The target was the [ribosomal protein bS18]-alanine N-acetyltransferase from Sutterella. The site lay mostly on its beta strands and an adjoining loop, with a mix of charged and hydrophobic side chains.

Target sequence: MTDGLRFRSVRHGDEEVLAALEAMVEPTPWTVGDFADVLRNGWFCDVLELDDGSIGAWAVVMPVLDEAELLTIGVRPDLQGRGLGRAMLDRMTDAMRTRKCTRCHLEVRESNERAIRLYETSGFVRVGLRKNYYRTAEGREHAVLMTLEFGGEAC

Starting design, a 66-residue minibinder: MNVYLLKEVYRVLKVNGIDLERLEERGYNVEIEEVILDDGVEYHVTISDKEGNVVKQDVLFFYKRQ

The predicted pose of the binder on its target:
Amino acid sequence: MTDGLRFRSVRHGDEEVLAALEAMVEPTPWTVGDFADVLRNGWFCDVLELDDGSIGAWAVVMPVLDEAELLTIGVRPDLQGRGLGRAMLDRMTDAMRTRKCTRCHLEVRESNERAIRLYETSGFVRVGLRKNYYRTAEGREHAVLMTLEFGGEAC
Amino acid sequence: MNVYLLKEVYRVLKVNGIDLERLEERGYNVEIEEVILDDGVEYHVTISDKEGNVVKQDVLFFYKRQ
Repeated sequence: MTDGLRFRSVRHGDEEVLAALEAMVEPTPWTVGDFADVLRNGWFCDVLELDDGSIGAWAVVMPVLDEAELLTIGVRPDLQGRGLGRAMLDRMTDAMRTRKCTRCHLEVRESNERAIRLYETSGFVRVGLRKNYYRTAEGREHAVLMTLEFGGEAC
Repeated sequence: MNVYLLKEVYRVLKVNGIDLERLEERGYNVEIEEVILDDGVEYHVTISDKEGNVVKQDVLFFYKRQ
């Protein structure tokens, strides 16, 4: 595990803080209701907790049969650029492997080269596009569809 | 129509809150056009409500296997 970092599962009461954090980093942020649904559905949502008890990073994974979707992952803006996105991703992929998921899928803006590089160095490969899905200042851009195979036969 | 890739179309849209199976059950019209290209396959998805109005369109592309 990542030394000195504290991870925990989301709990009742985190919804408003998580929605506020999402609004800082995501053009179409998750709402309080979306995070409440995560708790209700029992999806995987882990957070990185700082020494003062505040949340510095978060991720949500939706299990679908023997596969998973990384729905969102974020780092509080003042903590970006310090490897916490990688640590959060490693936490979630380790959890998916422990649950014996066969594949993890995600979608990412084509222009988000840093995130794509992070995913590729974690073993995600590009499998397709959702064409012109995201709005931009100049028009639209594709969503890149990526998949991580967990290296074996589905069990 | 490629059944494997069609399942991927349904999955991608479902993860994004567009449950094509549920919409079809509720009387929405879902049209999917497959376009085979040199480097992959495109799927043009059009969803119309019960009155025939187009409510959603999406284009998904999947790379050729290799």

All structures and binding effects here were predicted by computation, and none was measured in a lab. Each variant was a single mutation of the running best, initially the starting design.

## Variant 1: Phe61→Trp

Binder Phe61, in strand 3, lay against target Leu129 and shared a backbone hydrogen bond with it. Phe61→Trp likely made a far poorer binder than the running best. No reliable binding pose emerged, perhaps because the larger indole did not fit beside the paired strands.

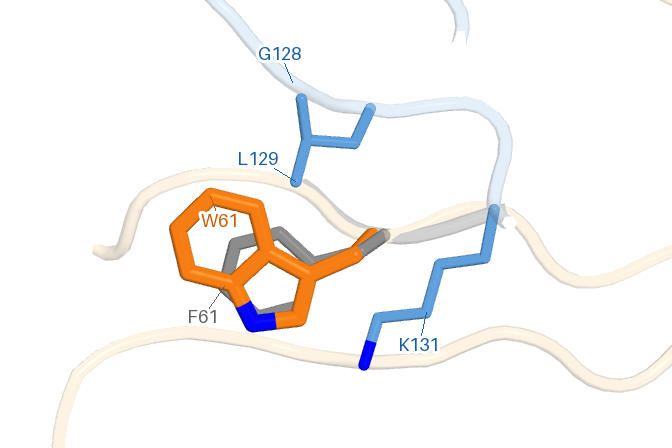
Phe61→Trp, with the old side chain gray, the new one orange, and target Gly128, Leu129 and Lys131 blue. Dashes in these pictures mark polar contacts in a single prediction; some don't hold up in repeat predictions, and the text doesn't count them.

## Variant 2: Val59→Asp

Binder Val59, also in strand 3, met target Lys131 through both packing and a backbone hydrogen bond. Val59→Asp had essentially no predicted effect on affinity and was not kept. Aspartate retained the hydrogen bond but lost the packing, a loss that its negative charge near the lysine may have offset.

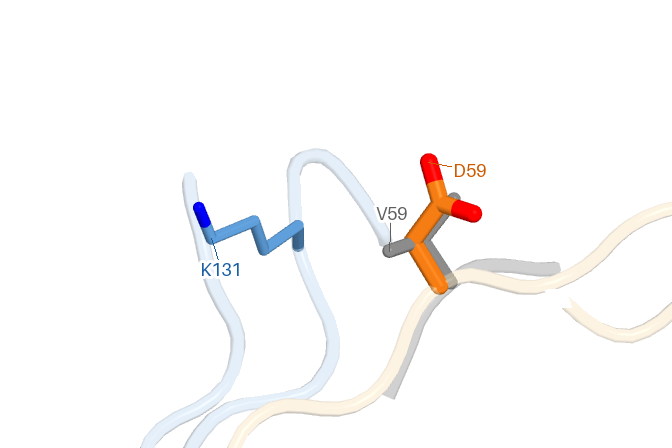
Val59→Asp beside target Lys131.

## Variant 3: Val59→Glu

A longer acid replaced the same valine against target Lys131. Given Val59→Glu, the model expected roughly unaltered binding, so valine stayed. Glutamate preserved both contacts and added a salt bridge to Lys131. Possibly that pair only repaid the cost of desolvating and ordering a flexible side chain.

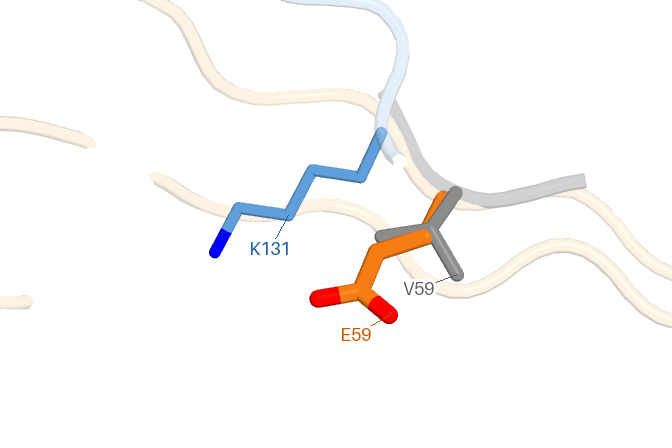
Val59→Glu beside target Lys131.

## Variant 4: Phe62→Thr

In strand 3, binder Phe62 rested on target Leu145. With Phe62→Thr, the binder was likely much weaker than the running best. The model could not place it with confidence, suggesting that a small polar side chain was no substitute for the ring's hydrophobic surface.

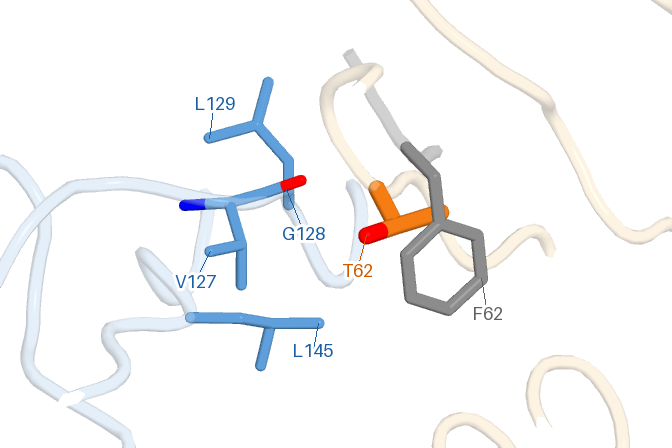
Phe62→Thr laid onto the earlier pose, with target Val127, Gly128, Leu129 and Leu145.

## Variant 5: Tyr63→Glu

Binder Tyr63, next along strand 3, lay across target Arg126, Val127 and Gly128, with a backbone hydrogen bond to Val127. The predicted effect of Tyr63→Glu on affinity was severely detrimental. No dependable pose remained. Glutamate could in principle pair with Arg126, but broad aromatic packing apparently mattered more.

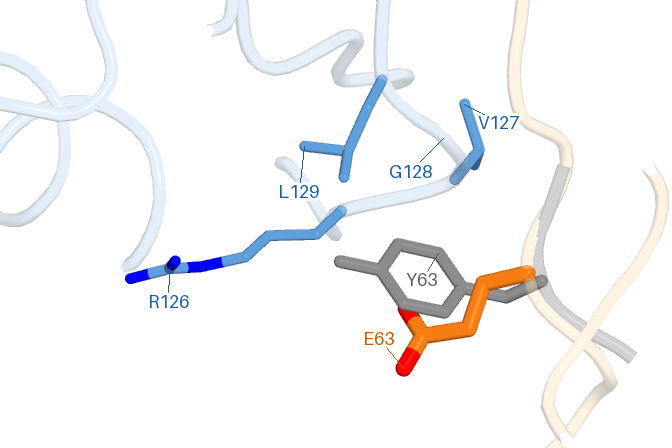
Tyr63→Glu laid onto the earlier pose, with target Arg126 through Leu129.

## Variant 6: Arg11→Lys

From helix 1, binder Arg11 formed a salt bridge with target Glu69 and leaned on target His105. Given Arg11→Lys, the model expected greatly diminished binding. The pose became uncertain despite the conserved charge, hinting that arginine's reach and flat guanidinium group were important.

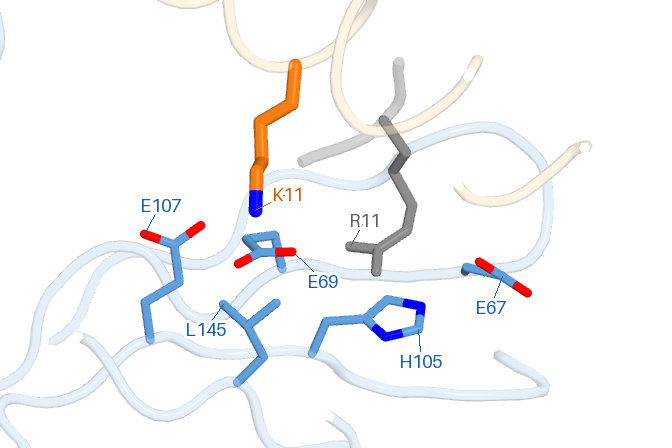
Arg11→Lys laid onto the earlier pose, near target Glu67, Glu69 and His105.

## Variant 7: Glu42→Lys

Binder Glu42, in strand 2, packed against target Lys131 and formed a salt bridge with it. Glu42→Lys likely left a far poorer binder than the running best. No trustworthy complex was modelled. Reversing the charge presumably turned attraction to Lys131 into repulsion.

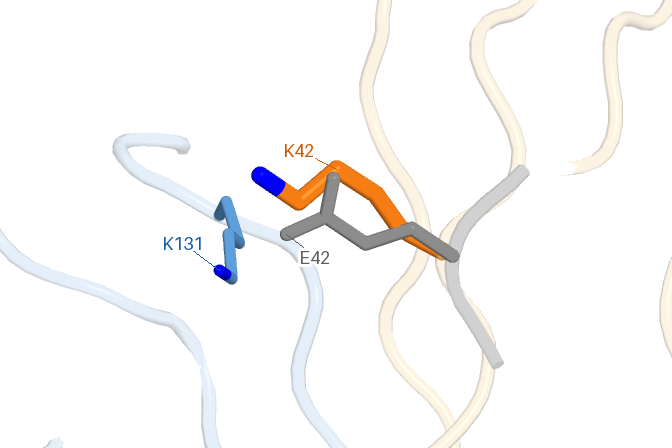
Glu42→Lys laid onto the earlier pose, beside target Lys131.

## Variant 8: Phe61→Asn

A small amide replaced the binder ring that covered target Leu129. The computed effect of Phe61→Asn on affinity was strongly detrimental, and the binder's placement was unresolved. Asparagine probably offered the leucine too little nonpolar surface. Together with the tryptophan result, this suggested that both size and hydrophobicity mattered.

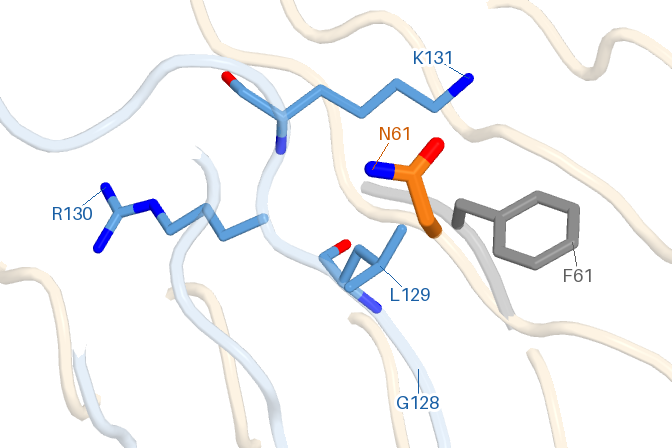
Phe61→Asn laid onto the earlier pose, with target Gly128 through Lys131.

## Variant 9: Arg11→Leu

Leucine replaced the binder arginine that engaged target Glu69 and His105. Given Arg11→Leu, the model expected diminished binding, and it found no convincing pose. Leucine could offer packing but no salt bridge, a probable handicap beside an acidic residue.

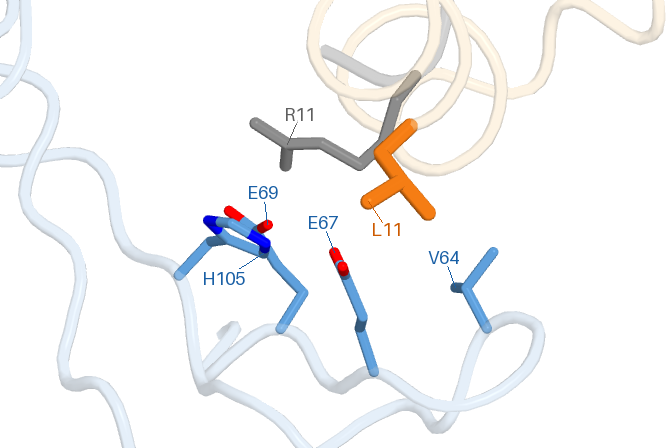
Arg11→Leu with target Val64, Glu67, Glu69 and His105.

## Variant 10: Arg11→Gln

A neutral polar side chain took the same arginine's place opposite target Glu69 and His105. Arg11→Gln likely gave a poorer binder than the running best, again without a settled pose. Since lysine fared even worse than either neutral replacement, charge alone could not explain the series. Arginine's shape and hydrogen bonding probably contributed.

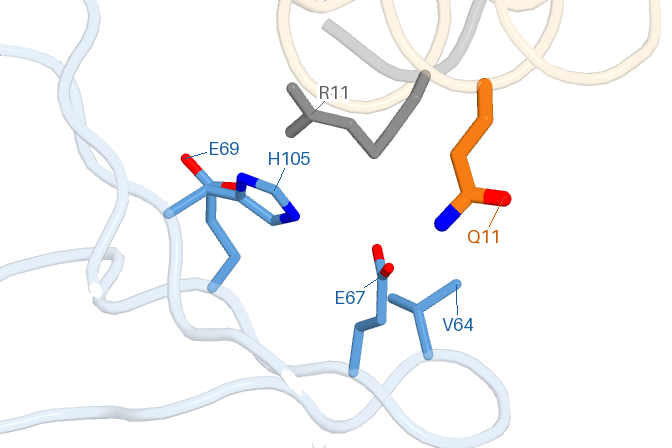
Arg11→Gln laid onto the earlier pose, with target Val64, Glu67, Glu69 and His105.

## Variant 11: Val15→Asn

Binder Val15, in helix 1, nestled against target Met62 and Glu69. The modelled effect of Val15→Asn on affinity was highly detrimental. Its new contacts could not be assigned reliably, but a polar amide may have been costly to bury against methionine.

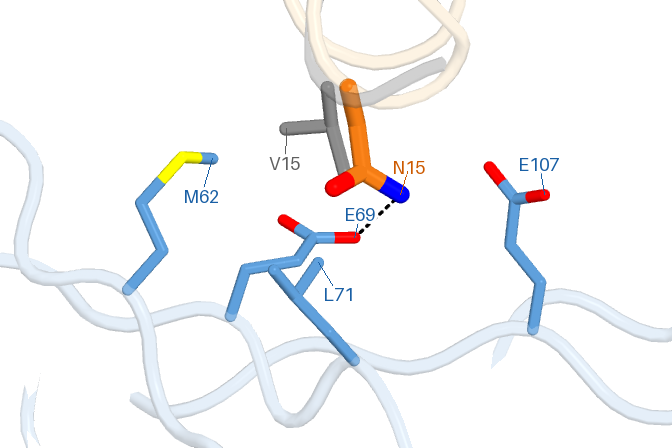
Val15→Asn with target Met62, Glu69, Leu71 and Glu107.

## Variant 12: Val15→Ser

Serine was a smaller polar replacement for the valine touching target Met62 and Glu69. Given Val15→Ser, the model expected diminished binding, though less severely than with asparagine. The pose was doubtful, and loss of valine's nonpolar packing was a plausible cause.

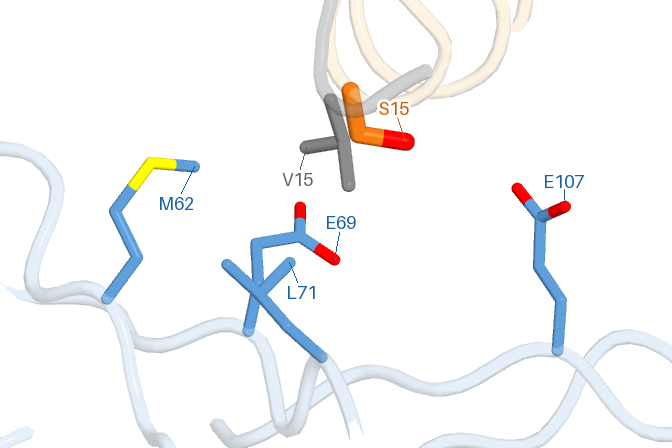
Val15→Ser with target Met62, Glu69, Leu71 and Glu107.

## Variant 13: Val12→Ala

Binder Val12, in helix 1, only grazed target Glu107 and Leu145. Val12→Ala likely produced a weaker binder than the running best, with no well-defined pose. Such faint contacts did not readily explain the loss. Valine may have filled space or supported the binder's own fold.

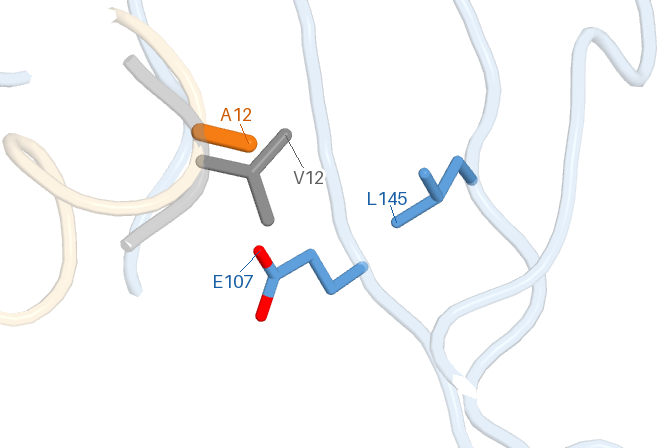
Val12→Ala with target Glu107 and Leu145.

## Variant 14: Asn16→Ser

Binder Asn16, in helix 1, hydrogen-bonded to target Glu107 and Arg130 and also packed against that arginine. The predicted effect of Asn16→Ser on affinity was strongly beneficial, and this variant became the running best.

Serine kept the hydrogen bond to Arg130 and touched target Tyr133, giving up asparagine's other contacts. Binder Val15 also lost touch with target Met62. The contacts alone did not account for so large a gain, but the shorter side chain may have let the helix seat with less strain.

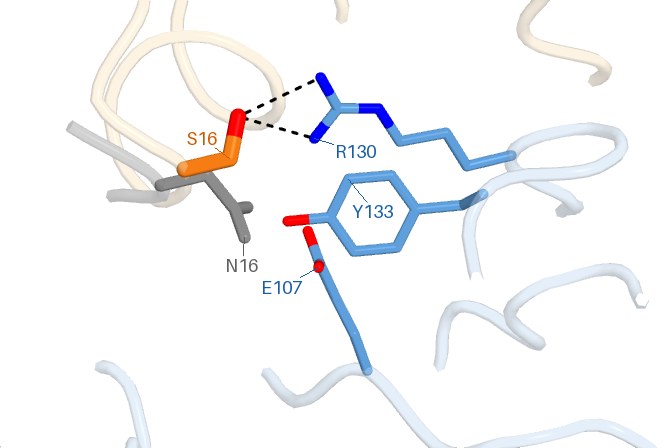
Asn16→Ser with target Glu107, Arg130 and Tyr133.

## Variant 15: Val12→Ile

With Ser16 in place, binder Val12 rested against target Leu145. Val12→Ile likely made a better binder than the running best, and it was carried forward alongside Ser16.

Isoleucine packed against target Arg130 instead, and binder Val15 regained its contact with target Met62. The extra carbon probably filled the interface more snugly, consistent with the earlier setback when this position shrank to alanine.

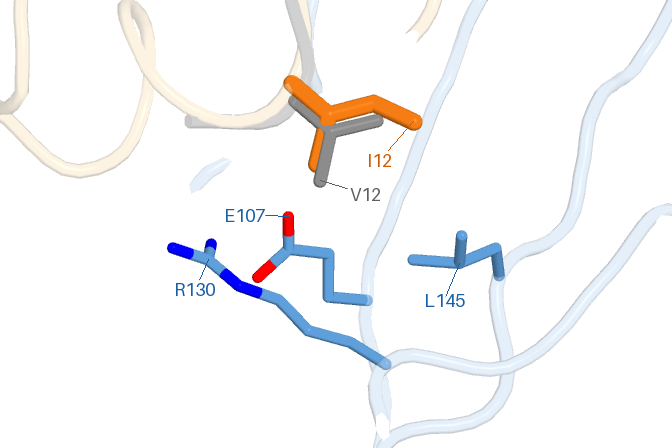
Val12→Ile with target Glu107, Arg130 and Leu145.

## Variant 16: Glu8→Leu

Binder Glu8, in helix 1, formed a salt bridge with target Arg103. Given Glu8→Leu, the model expected sharply diminished binding, so glutamate stayed.

Leucine found no consistent partner. Binder Tyr4 lost its hydrogen bond to target Arg103, and binder Val15 parted from target Met62. Meanwhile, binder Lys7 gained packing with target Leu65 and a salt bridge to target Asp66, while binder Arg11 added packing with target Glu69 and escaped the like charge of Arg103. These gains did not compensate, suggesting that the helix had shifted once its anchor was gone.

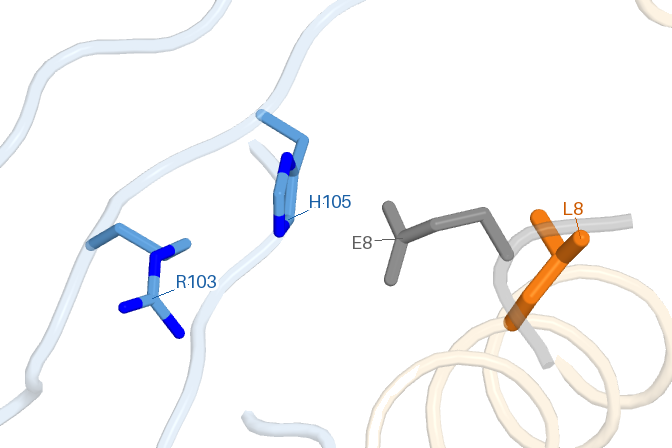
Glu8→Leu with target Arg103 and His105.

## Variant 17: Val15→Ala

Alanine trimmed the binder valine that contacted target Met62 and Glu69. Val15→Ala likely gave a poorer binder than the running best and was dropped. Alanine still touched Glu69 but no longer reached Met62. Alongside the asparagine and serine results, this implied a need for nonpolar bulk.

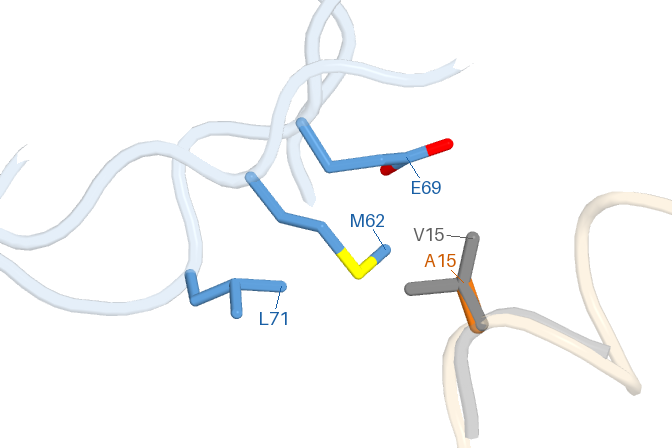
Val15→Ala with target Met62, Glu69 and Leu71.

## The overall best and what the predictions favored

The best design was Val12→Ile/Asn16→Ser, predicted to bind far better than the start, with a confidently modelled interface.

Final sequence: MNVYLLKEVYRILKVSGIDLERLEERGYNVEIEEVILDDGVEYHVTISDKEGNVVKQDVLFFYKRQ

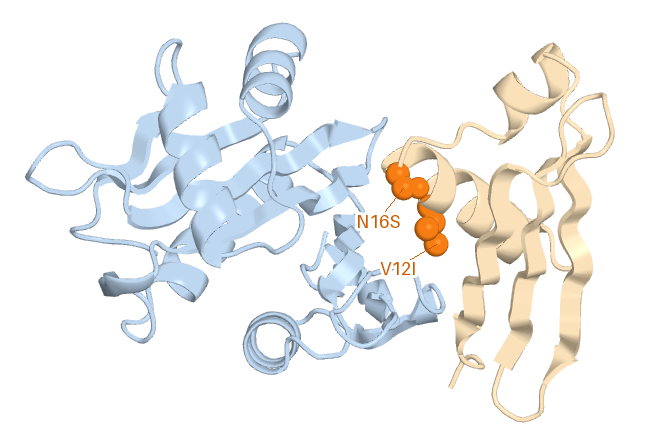
The final complex, with the target pale blue, the binder pale orange, and the mutated side chains Ile12 and Ser16 as orange spheres.

The predictions favored a binder whose strand 3 paired backbone to backbone with target Val127, Leu129 and Lys131, with binder Phe61 covering Leu129 and binder Tyr63 spanning target Arg126 to Gly128. Binder Phe62 was also preferred over threonine, although its contact with target Leu145 did not persist in the final interface. Position 59 accepted either acid without benefit.

On helix 1, they favored branched hydrophobic side chains, Ile12 and Val15, and a small hydrogen-bonding Ser16 facing target Arg130. Complementary charges completed the interface: binder Glu8, Arg11, Glu42 and Asp58 paired with target Arg103, Glu69, Lys131 and Arg130, respectively, and binder Tyr4 hydrogen-bonded to Arg103. Tyr4 and Asp58 were never varied, so their importance remained untested.

The predictions argued against removing the acid at binder position 8, reversing the charge at 42, or replacing Arg11, even with lysine. They also disfavored shrinking position 12, making 15 smaller or polar, enlarging Phe61 to tryptophan, and trading the aromatic rings at 61 to 63 for smaller polar side chains.